# Side-chain substitutions in a minibinder against a muconolactone isomerase domain

A tryptophan in a proline-rich loop was the most distinctive residue of the site studied here, on the muconolactone isomerase domain-containing protein of Corynebacterium alimapuense. Nearby, the target's helices mixed nonpolar side chains with acidic ones. The starting design was a 71-residue minibinder that faced this surface with a loop and its third and fourth helices. All structures and binding effects described here were computed, and none was measured.

Target sequence: MPGQLFEGQLMSTWLIRLSAQLPAEMDPEARADLIERTRLAVEGWPEVQLWRLVGGWSVVAVVNSEHPHELIVELPLYPWLTVNIEPLAAF

Starting design: SEEAFFERAGYTEEQREFFRATQRLIEEKGPGRISISQMRAIQAGVDEHFANDRAARVAFLERIAELARAQ

Folding the sequences together gives this model.
């Protein structure tokens, strides 16, 4: 929630798709560090549900946040991410 | 322009110098050739120079990612 909470105000729920395109020449230690720190950051998102797609670094996340872009921009892999964010609603 | 960006983001001279140093590193090496120690130094600098200004921090990270992608 932003800096105010009102009765009836709800956190927004977002479907986030991330995929990374890392250059082949990237230093292997830097590559591993970026991947590990990004995994830890995404796993630390509040109330997140996570899925990993097979074949390369790709993640699907469902998260409750007022500012999903701010979560994503902080990820170490962000410069190499293709990002898609879609709002979700309950049935 | 860079000057317009610095003005909109409200960057101090120290923050501008940090931005320019980060930009030079990305442009000289390319983002795929930045070492682990350099990446960690960039992160430490972001934490130091933007600790109390989330909007300025987000602006830095977005602009630096844009520069890295443009390489």
């Amino acid at each position: 929630m932003p800096g105010q909470l009102f009765e009836g105000q709800l956190m927004s729920t977002w479907l986030i798709r991330l995929s990374a395109q890392l250059p082949a020449e990237m230093d292997p230690e830097a590559r591993a560090d970026l991947i590990e720190r990004t995994r830890l950051a995404v796993e630390g998102w509040p109330e997140v549900q996570l899925w990993r797609l097979v074949g390369g670094w790709s993640v699907v996340a469902v998260v409750n946040s007022e500012h999903p872009h701010e979560l994503i921009v902080e990820l170490p892999l962000y410069p190499w991410l293709t990002v898609n964010i879609e709002p979700l609603a309950a049935f | 322009s860079e000057e317009a960006f610095f003005e909109r983001a409200g960057y101090t001279e120290e923050q501008r110098e940090f931005f320019r140093a980060t930009q030079r590193l990305i442009e000289e090496k390319g983002p795929g050739r930045i070492s682990i120690s350099q990446m960690r130094a960039i992160q430490a600098g972001v934490d130091e120079h933007f600790a109390n200004d989330r909007a300025a921090r987000v602006a830095f990270l977005e602009r630096i990612a844009e520069l890295a992608r443009a390489q």

Each round altered the binder and compared the variant with the best design so far.

## 1. M39W

Met39, in the binder's third helix, lay against target Ala30 and Leu34. With tryptophan there, predicted binding was about the same, and methionine was kept. The indole retained Leu34 and reached target Trp80 but gave up Ala30, an exchange that may have balanced out.

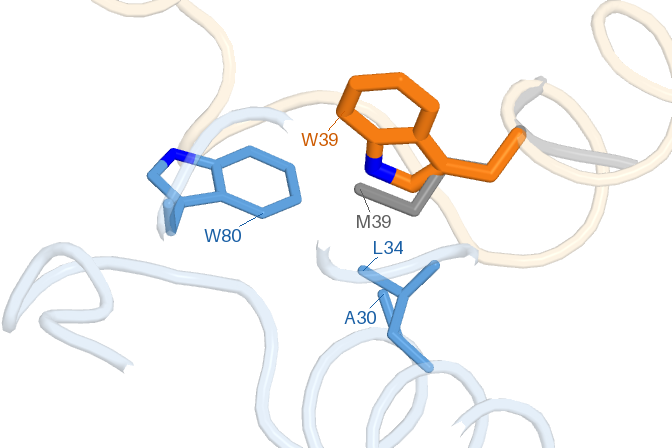
M39W is shown with target Ala30, Leu34 and Trp80, the old side chain in gray, the new one in orange and the target's residues in blue. The close-ups each come from a single predicted structure, whose polar contacts are dashed; the text follows the consensus of the predictions, so the two can differ.

## 2. V58G

Val58, in the binder's fourth helix, rested on target Glu70 and Val73. The glycine variant underperformed badly in silico and was discarded. Only a glancing contact with Val73 survived. Removing the side chain probably left nonpolar surface uncovered, and glycine may also have destabilized the helix.

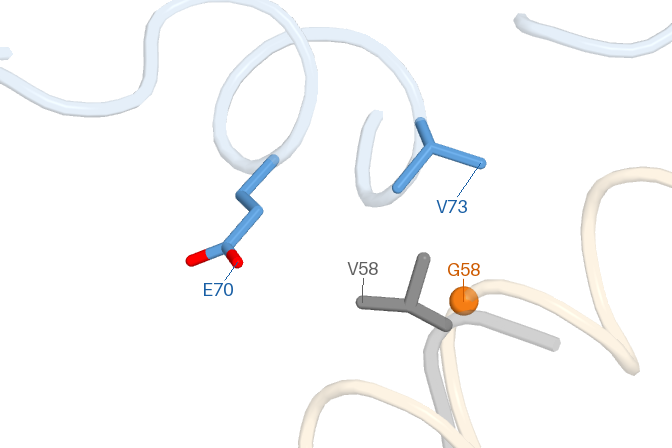
V58G is shown with target Glu70 and Val73.

## 3. R33Y+R40E+R54L+E62D

Binder Arg33, in the loop, grazed target Glu25. Arg40 and Arg54 formed salt bridges with target Asp33 and Glu70, respectively, and Glu62 hydrogen-bonded to target His69. The variant was predicted to bind far worse and was dropped. It could not be placed reliably on the target. Stripping positive charge from an acidic interface was a plausible cause, although no substitution was isolated.

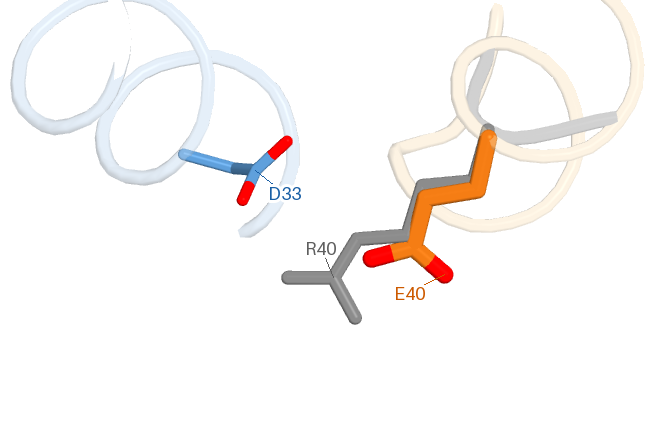
R40E is shown near target Asp33, with the variant laid onto the earlier design's pose.

## 4. A65D

Ala65, in the binder's fourth helix, sat against target Tyr78 and Pro79. Aspartate made predicted binding much worse, so alanine stayed. No dependable complex emerged, perhaps because a larger, charged group had to shed its water to fit against those rings.

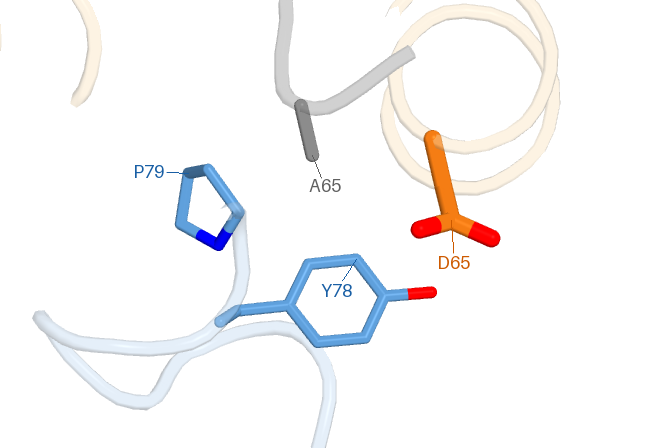
A65D is shown with target Tyr78 and Pro79.

## 5. A65Y

Tyrosine was tried next in place of the same alanine, beside target Tyr78 and Pro79. It too underperformed by a wide margin in silico and was rejected. The binding mode was again uncertain. Since an acid and an aromatic ring fared alike, lack of room was the simplest inference.

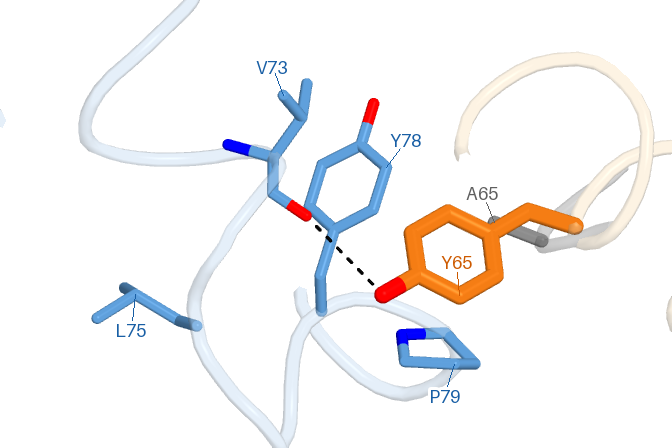
A65Y is shown with target Val73, Leu75, Tyr78 and Pro79.

## 6. Q43F

Gln43, in the binder's third helix, only brushed target Arg37. The phenylalanine variant outperformed the starting design in silico and became the best design so far. Its ring lay against target Leu34 and Pro76, probably covering a nonpolar patch that glutamine had left unused. Elsewhere, binder Arg54 gained a salt bridge to target Glu74, and binder Glu62 met target Val73.

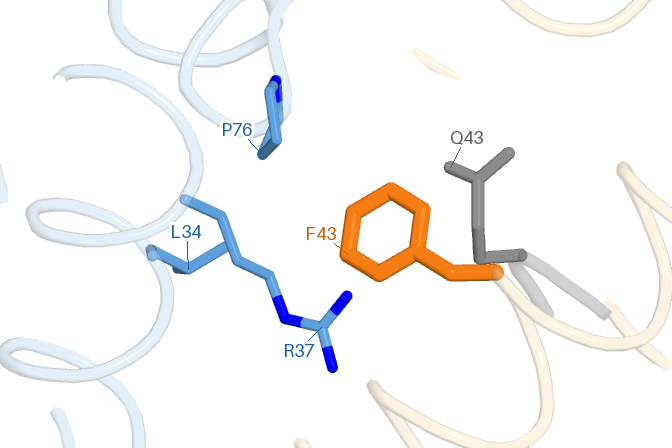
Q43F is shown with target Leu34, Arg37 and Pro76.

## 7. P31D+I36R+V58A+R69Y

In the binder's loop, Pro31 touched target Trp80. Ile36, in the third helix, covered target Glu29, Ala30 and Asp33, while Val58 met target Glu70 and Val73. Arg69, late in the fourth helix, hydrogen-bonded to the target backbone at Tyr78, Pro79 and Leu81. Replacing all four was predicted to weaken binding greatly, and the variant was set aside. It had no trustworthy orientation, possibly because nonpolar contacts and backbone hydrogen bonds were disturbed together.

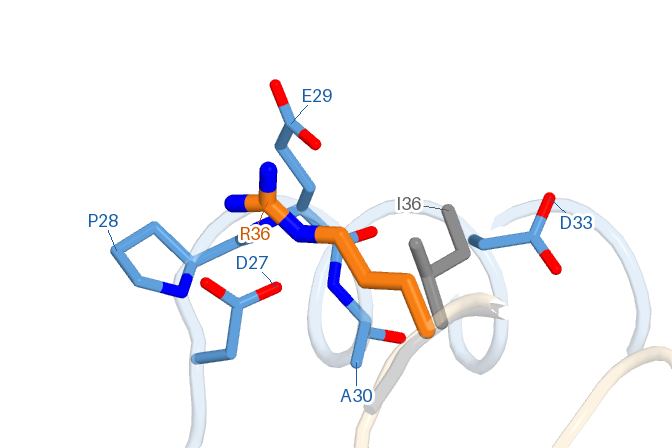
I36R is shown near target Asp27, Glu29, Ala30 and Asp33, with the variant laid onto the earlier design's pose.

## 8. P31M+G32R+I36R+R54K

Binder Pro31 and Ile36 still met the target at Trp80 and around Ala30, respectively. Gly32, in the binder's loop, skimmed target Pro23, Glu25, Met26 and Asp27, and Arg54 paired with target Glu70 and Glu74. This combination also underperformed severely in silico and was not retained. Its placement was unresolved. Extra positive charge near acidic residues was evidently not enough, and the arginines may have crowded a close-fitting surface.

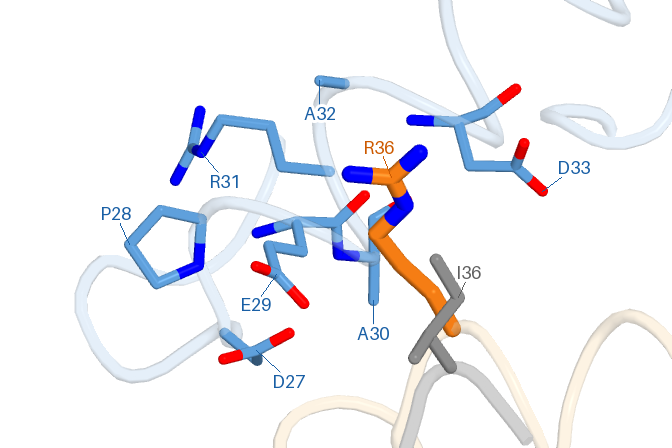
I36R is shown near target Asp27 through Asp33, with the variant laid onto the earlier design's pose.

## 9. M39F+V58I

Binder Met39 now contacted target Asp33 and Leu34, and Val58 remained on target Glu70 and Val73. The double substitution was predicted to bind better and was carried forward. Phe39 spanned target Ala30, Leu34 and Trp80, reaching the indole without losing Ala30 as tryptophan had. Ile58 kept valine's partners and added target Glu74. Both probably filled the interface more completely, but their contributions were not separated.

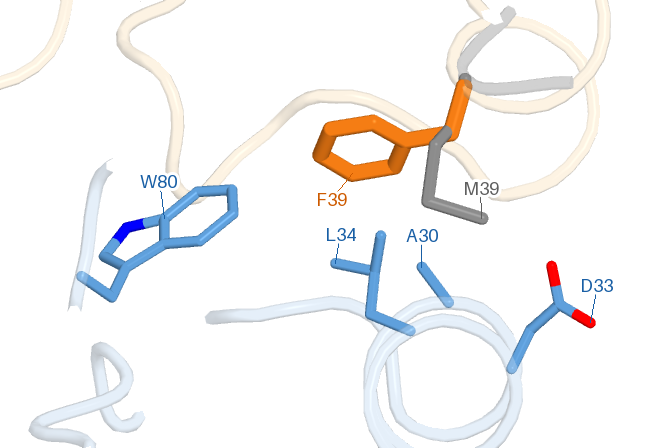
M39F is shown with target Ala30, Asp33, Leu34 and Trp80.

## 10. I36Y+R69M

Binder Ile36 lay across target Glu29, Ala30 and Asp33, and binder Arg69 bonded to the backbone of the target's tryptophan-bearing loop. Predicted binding fell sharply, leaving the best design so far unchanged. The variant did not settle into a credible complex. Methionine could not donate arginine's hydrogen bonds, and tyrosine may have been too bulky; either could have been responsible.

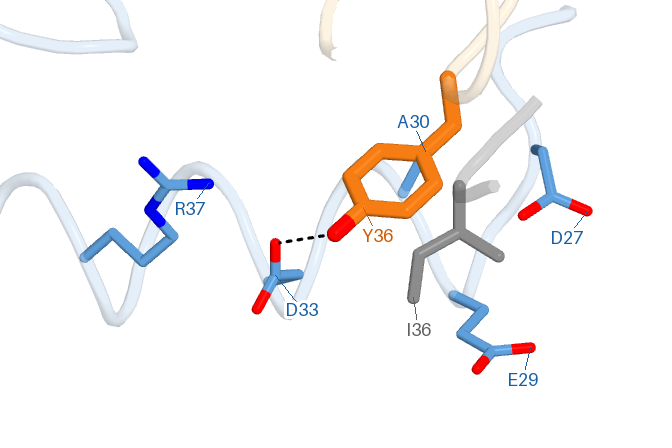
I36Y is shown with target Asp27, Glu29, Ala30, Asp33 and Arg37.

## 11. F39Y+R54H+L61Y+E62K

Binder Phe39 contacted target Ala30, Leu34 and Trp80. Along the fourth helix, Arg54 paired with target Glu70 and Glu74, Leu61 lay on target Val73 and Glu74, and Glu62 bonded to target His69. The variant was predicted to bind much worse and was abandoned. With no reliable structure, the cause remained open: a buried hydroxyl, lost salt bridges and crowding were all possible.

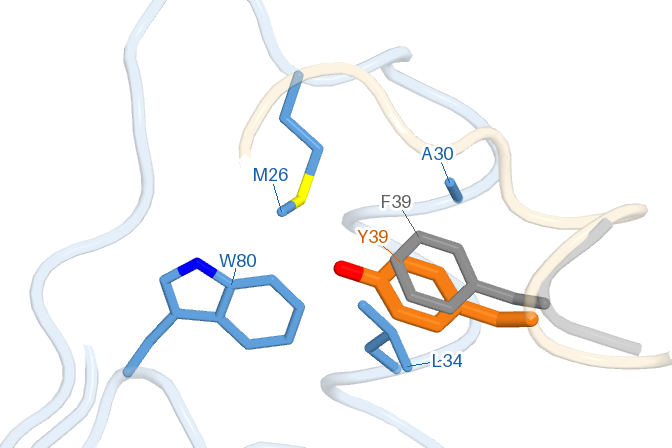
F39Y is shown near target Met26, Ala30, Leu34 and Trp80, with the variant laid onto the earlier design's pose.

## 12. F39Q

Here only binder Phe39, the ring spanning target Ala30, Leu34 and Trp80, was replaced. Glutamine underperformed markedly in silico, so phenylalanine remained. The new side chain still met Ala30 and Leu34 but no longer Trp80. Methionine had made those same contacts in the starting design, so a polar amide in nonpolar surroundings probably added to the cost of losing the ring.

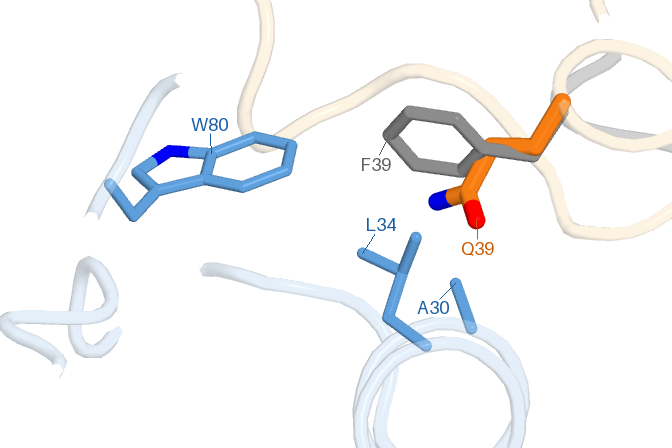
F39Q is shown with target Ala30, Leu34 and Trp80.

## 13. I36L+E62M

Binder Ile36 covered target Glu29, Ala30 and Asp33, while Glu62 bonded to target His69 and touched target Val73. Predicted binding was essentially unchanged, and neither substitution was adopted in this round. Leucine reproduced isoleucine's contacts. Methionine kept Val73 without the hydrogen bond, suggesting that this bond was dispensable, although offsetting effects could not be excluded.

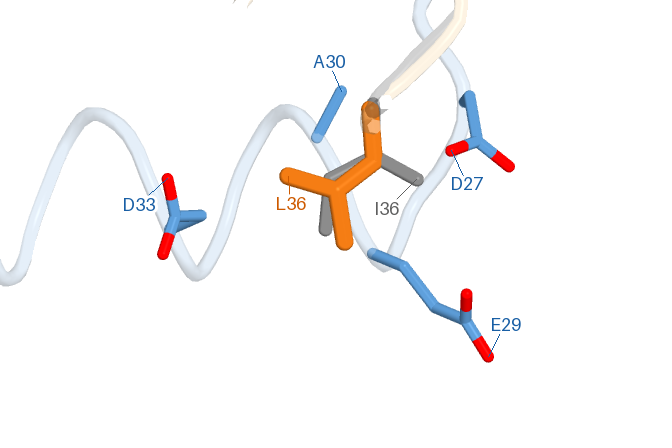
I36L is shown with target Asp27, Glu29, Ala30 and Asp33.

## 14. R8A+I34L+I36L+A65G

Arg8, in the binder's first helix, had no persistent target contact, and Ile34, in its loop, grazed target Asp27 and Ala30. Ile36 lay on target Glu29, Ala30 and Asp33, and Ala65 on target Tyr78 and Pro79. The variant outperformed the best design so far in silico and replaced it.

Ala8 stayed clear of the target, and both leucines kept their predecessors' contacts. Gly65 touched its partners only lightly, but binder Glu66 gained a hydrogen bond to target Tyr78 and binder Ala68 reached target Pro79. Binder Arg33 also settled against target Glu25, while Leu61 lost target Val73 and Arg69 lost its bond to target Pro79. Glycine may have let the helix approach the target loop more closely, consistent with rounds 4 and 5, but it was never tested alone.

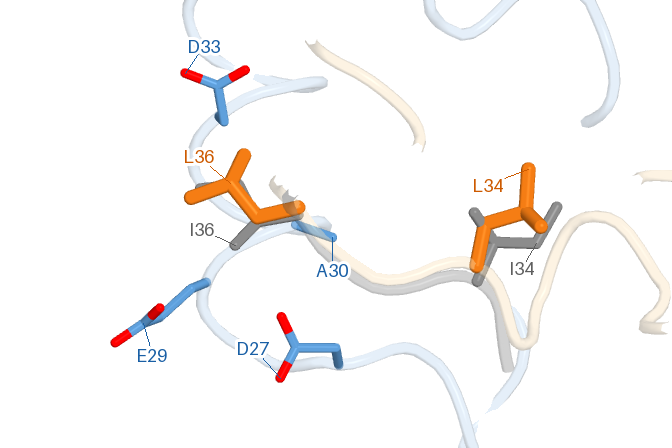
I36L and I34L are shown with target Asp27, Glu29, Ala30 and Asp33.

## 15. P31L+I58V

Binder Pro31 rested on target Trp80, and Ile58 on target Glu70, Val73 and Glu74. The pair was predicted to bind worse and was not kept. Leu31 retained Trp80 and added target Pro79, but Val58 held only Glu70, and binder Glu66 lost its bond to target Tyr78. Thinner packing at position 58 or a loop loosened by losing proline could have explained the decline.

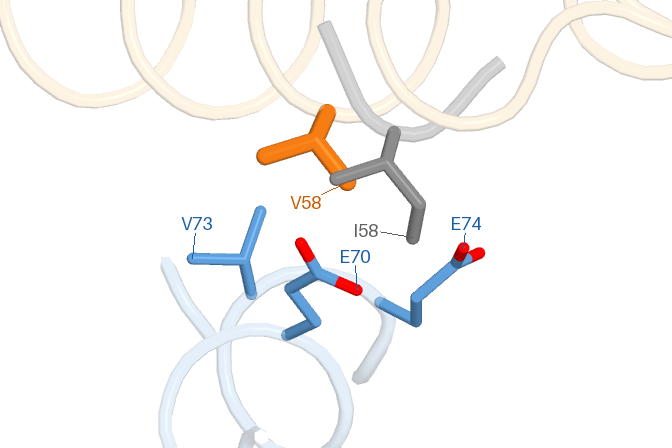
I58V is shown with target Glu70, Val73 and Glu74.

## 16. F39M+F43I

Binder Phe39 lay against target Ala30, Leu34 and Trp80, and Phe43 against target Leu34, Arg37 and Pro76. Exchanging both for aliphatic residues made predicted binding far worse, and the phenylalanines stayed. No convincing complex was obtained. The rings probably fitted around Leu34 better than their replacements, though this was an incomplete explanation, since the starting design had docked with neither.

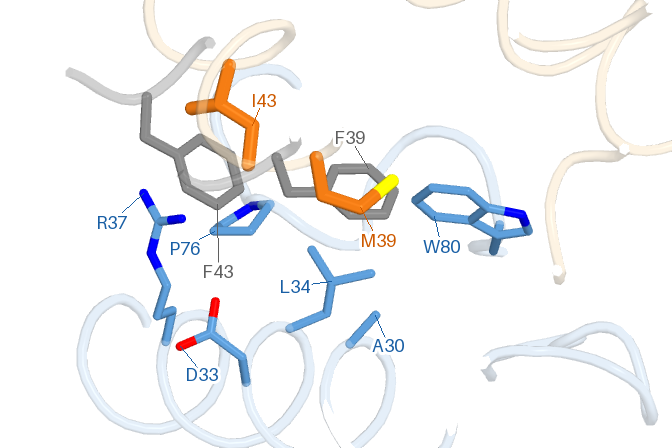
F39M and F43I are shown with target Ala30, Asp33, Leu34, Arg37, Pro76 and Trp80.

## The resulting design and the preferences of the site

The best design overall came from round 14 and carried R8A+I34L+I36L+M39F+Q43F+V58I+A65G. It was predicted to bind far better than the starting design, with a confidently modelled interface.

Final design: SEEAFFEAAGYTEEQREFFRATQRLIEEKGPGRLSLSQFRAIFAGVDEHFANDRAARIAFLERIGELARAQ

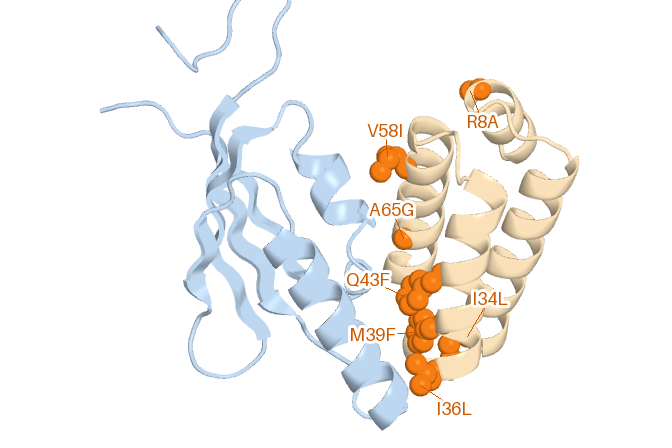
The whole final complex is shown with the target in pale blue, the binder in pale orange and the side chains that differ from the start as orange spheres.

The predictions favored nonpolar cover for target Leu34, Pro76 and Trp80, supplied by phenylalanines at binder positions 39 and 43. Of the retained substitutions, only Q43F was shown to help on its own. They also favored isoleucine at binder position 58 over target Val73, leucine or isoleucine at 36 over target Ala30, and glycine or alanine at 65 beside target Tyr78 and Pro79.

Around this core, the favored designs kept binder Arg40, Arg54 and Arg57 opposite target Asp33, Glu70 and Glu74, binder Arg69 on the target loop's backbone, and binder Pro31 against target Trp80, although none was varied alone. The predictions weighed most clearly against glutamine at binder position 39, glycine at 58, and a charged or bulky residue at 65. With less certainty, because other substitutions accompanied them, they also disfavored arginine or tyrosine at 36 and the removal of the arginines that held the target through salt bridges and hydrogen bonds.